The surface this nanobody is to cover lies on a bacterial four-helix bundle protein. It is mostly helical, with a little loop at one edge, and it mixes hydrophobic side chains with polar and charged ones.

Target sequence: MARLVVLQIATHTAAAVAAARLVHPVFAKQLVRSSSSVALNIAEGTGRFGRDRLQHYRIAYGSCQEAKTTVEILVLSGHLDRETGRQWWADLHRIGGLLWGLMKSLQ

Starting nanobody: QVKLEESGGGLVQAGRSLRLSCAASEHLSNLKVAGWFRQAPGKERESVAVIIIKSGITSYADSVKGRFTISRDNAKKTLYLQMNSLKPEDTAVYYCAALKRGPDFEISWGQGTQVTVSS

Modelled complex:
């Protein structure tokens, strides 16, 4: 259940980021990459077991924290509107919490 | 809302250095991200330097990389921009801005300080 929910939120977030076609010389592509990495590593972890699953969730968690910070930078720099930034950050924050719980359950 | 006040701008010869200061009304730990921005006449405002307050990680525009350094002094509640090897293209109004911690993504801007670099 948590694995399905976190994958759904992560997939939706990555799609939303890509669809926004943000323009920034550095951080727009970084956000696409980090949000995609979250979703892809969750999906990869779901297809693995034990320590391999845990490792993919750890990578997803790290990418999630990177994405949250990249959202903050893009909002501050004026390249992402505040309301969209707030929503994406909140979704990434929820993903991080769900991943934390999943990783704890595997330890 | 955090208040930000820039100082240290002025007229300076190309090749020289200048340090800008940005005094904050609150402790810097209340901020997520802060940075320096600039706007030259007839141009859009652009990001110059950004600092992630918690980690201290910095990022710079390509045009200033290696010449400008963003830093902070938590005791003085102050952000700095050290600008070395200044060029006429660096002439702009420089603004300090910060994103406050919290879910509302509150952004505060300073009033700006003029930097003019003569050849």
């Amino acid at each position: 259940m948590a694995r399905l929910v976190v994958l759904q939120i992560a997939t939706h977030t990555a799609a939303a980021v890509a669809a926004a076609r943000l323009v920034h010389p550095v951080f727009a592509k970084q956000l696409v990459r980090s949000s995609s990495s979250v979703a892809l590593n969750i999906a990869e972890g779901t297809g693995r077991f034990g320590r391999d699953r845990l490792q993919h969730y750890r990578i997803a968690y790290g990418s999630c924290q990177e994405a949250k910070t990249t959202v903050e930078i893009l909002v501050l720099s004026g390249h992402l509107d505040r309301e969209t930034g707030r929503q994406w950050w909140a979704d990434l924050h929820r993903i991080g919490g769900l991943l934390w719980g999943l990783m704890k359950s595997l330890q | 809302q955090v208040k930000l006040e820039e100082s240290g701008g002025g007229l300076v010869q190309a090749g020289r250095s200048l340090r800008l200061s940005c005094a904050a009304s609150e402790h810097l730990s209340n901020l997520k991200v802060a940075g320096w921005f600039r706007q030259a006449p007839g141009k859009e405002r652009e990001s110059v330097a950004v600092i992630i307050i918690k980690s201290g990680i910095t990022s710079y525009a390509d045009s200033v990389k290696g010449r400008f350094t963003i830093s902070r002094d938590n005791a003085k509640k102050t952000l700095y921009l050290q600008m070395n090897s200044l060029k006429p293209e660096d002439t702009a109004v420089y603004y300090c801005a910060a994103l406050k911690r919290g879910p509302d993504f509150e952004i505060s801007w300073g009033q700006g300080t003029q930097v003019t670099v003569s050849s």

Every structure here is a computed model, and every verdict on binding is a prediction rather than a measurement. Numbering runs sequentially along each chain, not by an antibody scheme. Each step mutates the current lead, the best design so far, in its binding loops, CDR1 to CDR3. The first lead is the starting nanobody, which has no reliable placement on the target.

Q: Neither Lys32 in CDR1 nor Leu99 in CDR3 has a known partner. For predicted binding, is Lys32→Arg + Leu99→Ile an upgrade or a downgrade?

A: A downgrade. Both swaps preserve side-chain character, and the variant still has no dependable position.

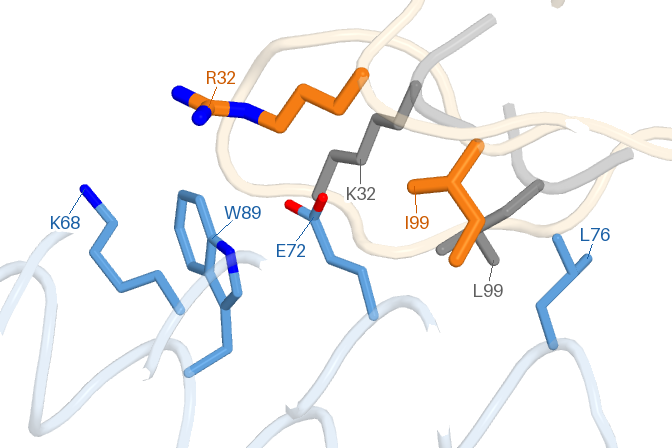
Lys32→Arg + Leu99→Ile with target Lys68, Glu72, Leu76 and Trp89, with old side chains gray, new ones orange and target residues blue. The close-ups each come from a single predicted structure, whose polar contacts are dashed; only those that persist from model to model count as bonds in the text.

Q: Gly35 (CDR1), Ile52 (CDR2) and Phe105 (CDR3) also lack defined contacts. With Gly35→Lys + Ile52→Phe + Phe105→Val, would modelled binding stay the same?

A: No, it would decrease. Charge and bulk change together, and no trustworthy complex shows which matters.

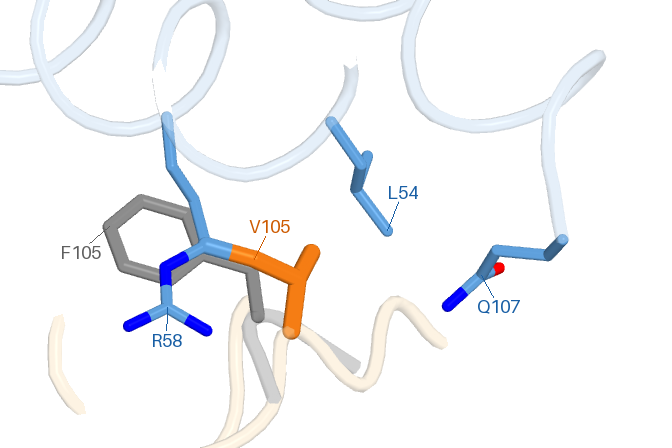
Phe105→Val with target Leu54, Arg58 and Gln107, the old binder overlaid on the new pose.

Q: Ile107 in CDR3 has no established contact. Is the Ile107→Met variant predicted to bind more strongly?

A: No, more weakly. The longer, more flexible side chain leaves the placement uncertain.

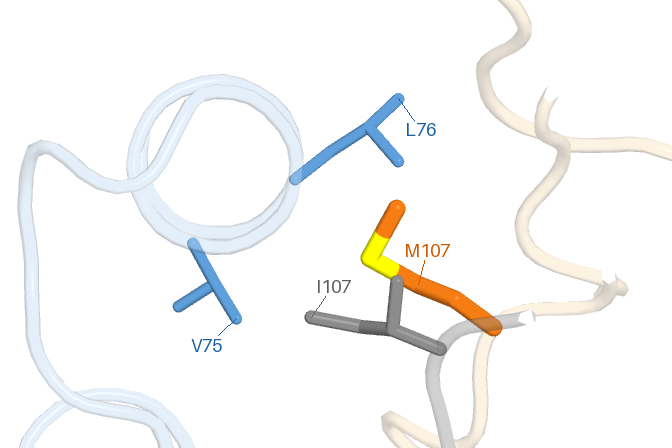
Ile107→Met with target Val75 and Leu76.

Q: At that same position, does Ile107→Leu improve predicted recognition?

A: No, recognition worsens. Leucine only moves a branch point, and no contacts are available to explain the loss.

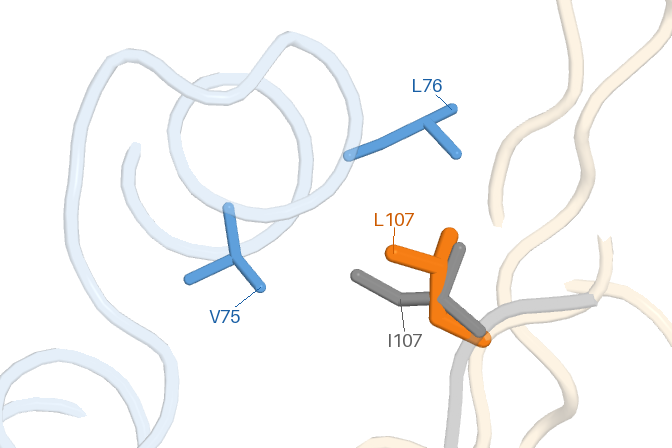
Ile107→Leu with target Val75 and Leu76.

Q: Val33 in CDR1 has no identifiable partner. How would you characterise the computed outcome of Val33→Arg?

A: Impaired binding. A long, positive side chain replaces a compact hydrophobic one, and the docking stays unresolved.

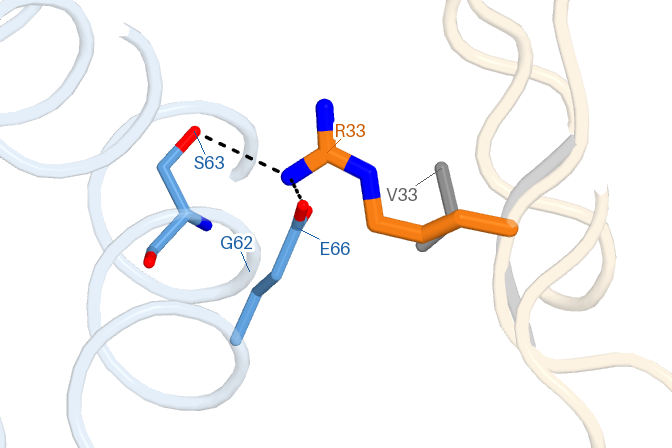
Val33→Arg with target Gly62, Ser63 and Glu66, the old binder overlaid on the new pose.

Q: At the same valine, is Val33→Phe a predicted upgrade or downgrade?

A: A downgrade, again without a credible pose. Both replacements are larger than valine, so size may matter.

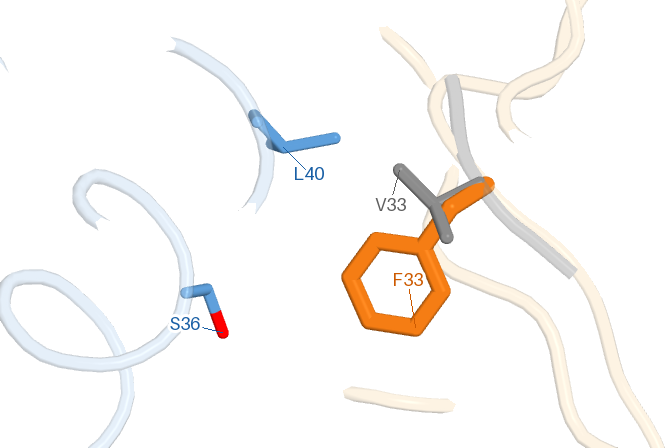
Val33→Phe with target Ser36 and Leu40, the old binder overlaid on the new pose.

Q: Like Val33 and Ile52, CDR3's Pro103 has no assignable contacts. Would Val33→His + Ile52→His + Pro103→Trp leave predicted binding unchanged?

A: No, it would fall. Three aromatic side chains arrive together, and the model is too uncertain to single one out.

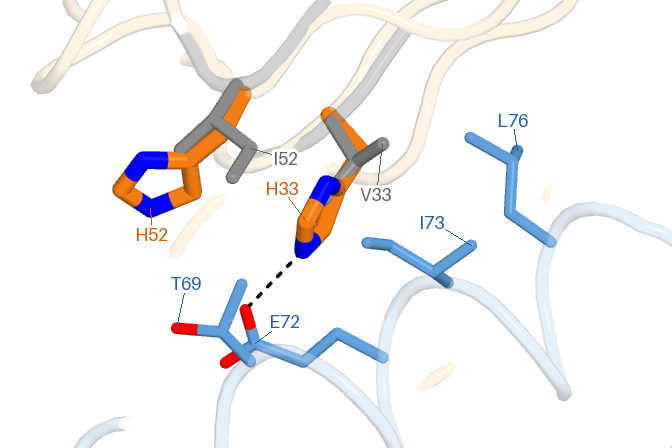
Val33→His + Ile52→His with target Thr69, Glu72, Ile73 and Leu76.

Q: With the partners of all three residues unknown, does Lys32→Arg + Gly35→Trp + Ile107→Val give a stronger binder in the model?

A: No, a weaker one, still unplaced. Tryptophan may be hard to fit where glycine stood, though that mutation is not isolated.

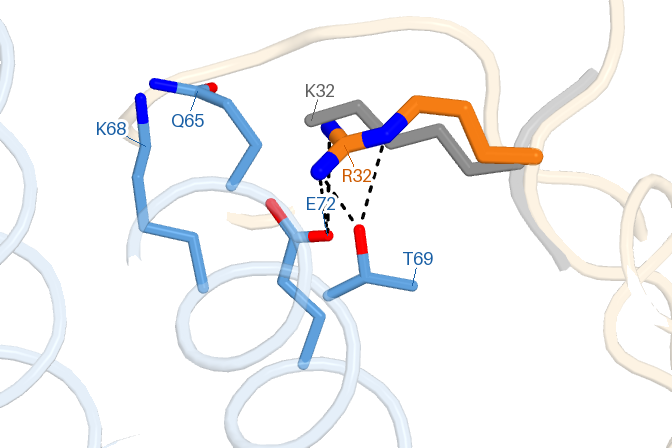
Lys32→Arg with target Gln65, Lys68, Thr69 and Glu72, the old binder overlaid on the new pose.

Q: Ile52, Leu99 and Phe105 still have no defined contacts. Does Ile52→Val + Leu99→Ile + Phe105→Leu improve predicted recognition?

A: Yes, greatly, and this variant becomes the current lead. A well-defined complex appears. Val52 rests against target Thr69 and Ile73, Ile99 meets target Val75 and Leu76, and Leu105 nestles among target Val75, Gly85, Arg86 and Trp89. Modest aliphatic side chains plausibly fit this largely hydrophobic surface more closely, but the three mutations share the credit.

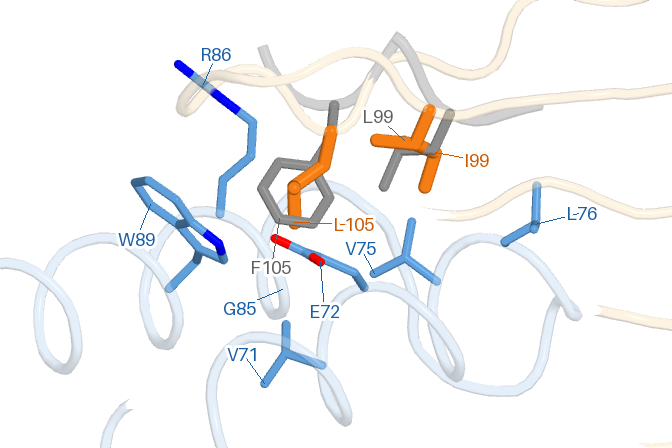
Phe105→Leu + Leu99→Ile with target Val71, Glu72, Val75, Leu76, Gly85, Arg86 and Trp89.

Q: Lys32 now lies against target Glu72 and forms a salt bridge with it, while Ile107 contacts target Leu76. What is the computed outcome of Lys32→Tyr + Ile107→Tyr?

A: Severely impaired binding, with no reliable pose left. Tyrosine cannot supply the positive charge for the bridge, and a ring at 107 may crowd the helix. Either could be responsible.

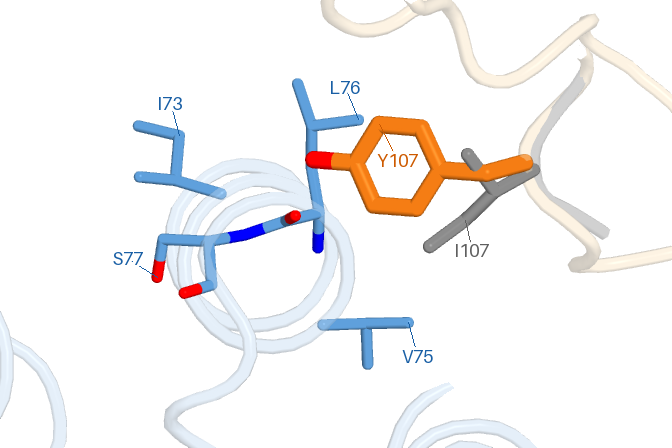
Ile107→Tyr with target Ile73, Val75, Leu76 and Ser77, the variant overlaid on the earlier pose.

Q: Lys32 pairs with target Glu72, Ile99 covers target Val75 and Leu76, and CDR3's Gly102 grazes target Trp89. Is Lys32→Arg + Ile99→Asn + Gly102→Ser a predicted upgrade or downgrade?

A: A steep downgrade, and the placement becomes uncertain. Arginine keeps the charge, so likelier causes are a polar amide facing hydrophobic partners or lost glycine flexibility in the loop.

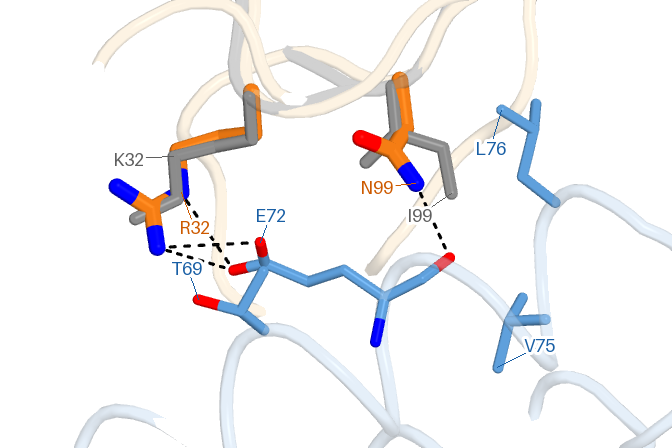
Lys32→Arg + Ile99→Asn with target Thr69, Glu72, Val75 and Leu76.

Q: Asn30 in CDR1 makes no consistent contact with the target. If Asn30→Ser were the only difference, would modelled binding remain the same?

A: Yes, roughly, and the lead keeps Asn30. Serine makes no lasting contact either, which probably explains the tolerance.

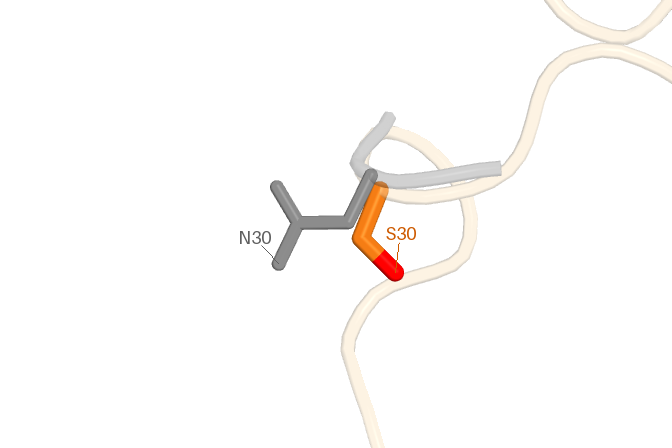
Asn30→Ser, with no target residue near enough to draw.

Q: Gly35 just brushes target Leu76, and CDR3's Glu106 lies against target Arg82. Is Gly35→Ala + Glu106→Tyr expected to bind more strongly?

A: No, more weakly. Ala35 contacts Leu76 more fully, but Tyr106 only skims Arg82. Losing a negative charge beside arginine may outweigh the added packing, or position 35 may simply prefer glycine.

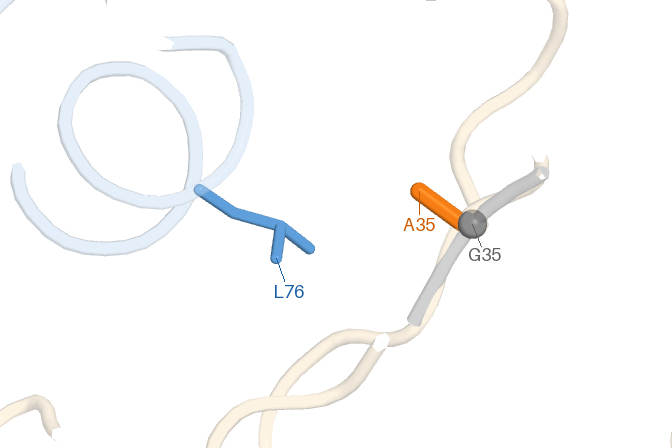
Gly35→Ala with target Leu76.

Q: Lys100 in CDR3 has no persistent target contact. Does Lys100→Glu improve predicted recognition?

A: Yes, recognition improves, and Glu100 joins the current lead. It makes no persistent contact either, so contacts do not explain the gain. The charge reversal might suit a site bearing target Arg82 and Arg86, or steady the loop.

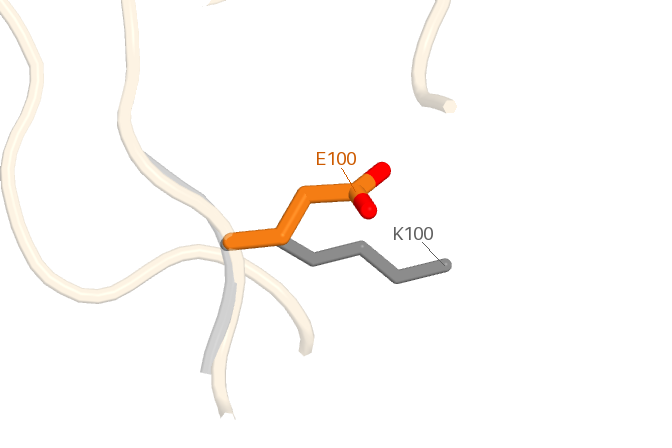
Lys100→Glu, with no target residue near enough to draw.

Q: Val52 sits on target Thr69 and Ile73, Pro103 rests on target Trp89, and CDR3's Asp104 makes a backbone hydrogen bond to target Arg82. How would you characterise the computed outcome of Val52→Ile + Pro103→Leu + Asp104→Ser?

A: Badly impaired binding, and no dependable pose. Restoring isoleucine may overfill position 52. Proline stiffens a loop and sits well on aromatic rings, so losing it could also disturb the neighbouring hydrogen bond. These effects cannot be separated.

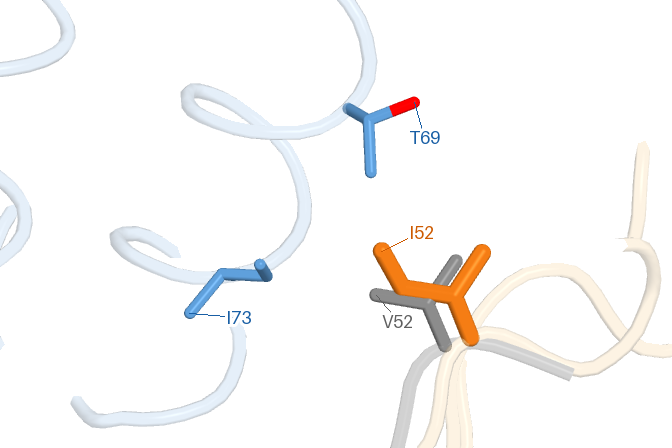
Val52→Ile with target Thr69 and Ile73.

Q: Lys32 bridges to target Glu72, and Ile107 now leans on target Val75 and Leu76. Is Lys32→Arg + Ile107→Thr a predicted upgrade or downgrade?

A: An upgrade, and both mutations enter the current lead. Arg32 keeps the packing and salt bridge with Glu72 and adds a hydrogen bond to target Thr69, while Thr107 only grazes Val75 and Leu76. Arginine's broad guanidinium group can serve two partners, which may explain the gain, though it is never tested alone. Its earlier losses came with other mutations and no settled pose.

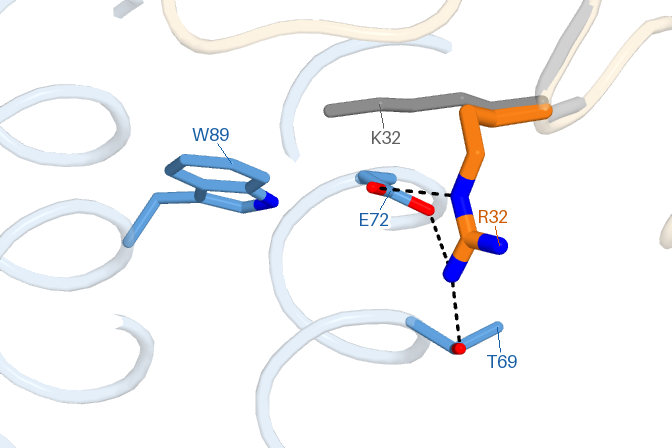
Lys32→Arg with target Thr69, Glu72 and Trp89.

Q: Val33 presses on target Glu72 and Leu76, and its CDR1 neighbour Ala34 lightly touches that leucine. Would Val33→Thr + Ala34→Ile leave predicted binding unchanged?

A: No, it would drop sharply, and the pose is no longer reliable. Threonine resembles valine in shape but may bring a hydroxyl against Leu76, while isoleucine may be too large for position 34.

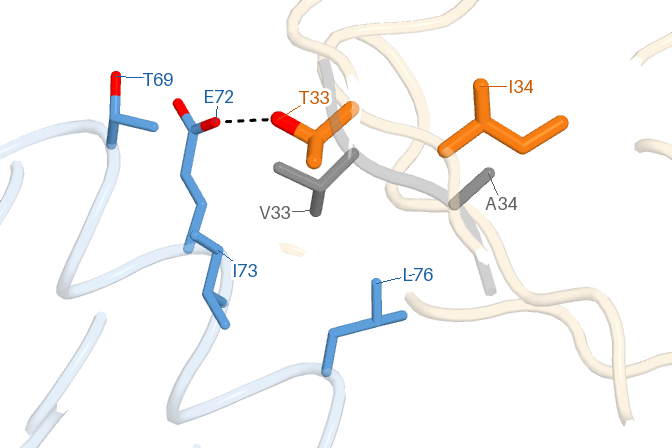
Val33→Thr + Ala34→Ile with target Thr69, Glu72, Ile73 and Leu76.

The best design overall carries Lys32→Arg + Ile52→Val + Leu99→Ile + Lys100→Glu + Phe105→Leu + Ile107→Thr. It has a confidently modelled interface and is predicted to bind far better than the start.

Final nanobody: QVKLEESGGGLVQAGRSLRLSCAASEHLSNLRVAGWFRQAPGKERESVAVIVIKSGITSYADSVKGRFTISRDNAKKTLYLQMNSLKPEDTAVYYCAAIERGPDLETSWGQGTQVTVSS

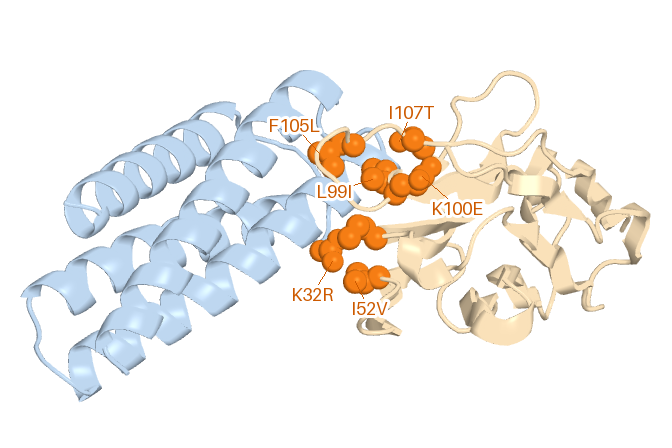
The final complex, with the target pale blue, the binder pale orange and side chains that differ from the start as orange spheres.

The predictions favor compact hydrophobic side chains over the target's Ile73, Val75, Leu76 and Trp89. The binder supplies them through Val33, Val50, Val52, Ile99, Pro103 and Leu105. Its framework Phe37 adds cover over target Leu76 and Ser77, and its Ser59 meets target Phe27, though neither these two nor Val50 is ever mutated.

Around that core, the models favor a positive side chain at binder position 32, where arginine reaches both Glu72 and Thr69 of the target, and a CDR3 shape that keeps Asp104's backbone hydrogen bond to target Arg82. They prefer glutamate to lysine at binder position 100 and accept threonine at 107 alongside Arg32.

They argue against extra bulk at binder positions 33 to 35, 52 and 107, polar replacements at 33 and 99, and disturbing Gly102, Pro103 or Asp104. Most of these cautions come from combined mutations or uncertain poses, so they are tendencies rather than rules.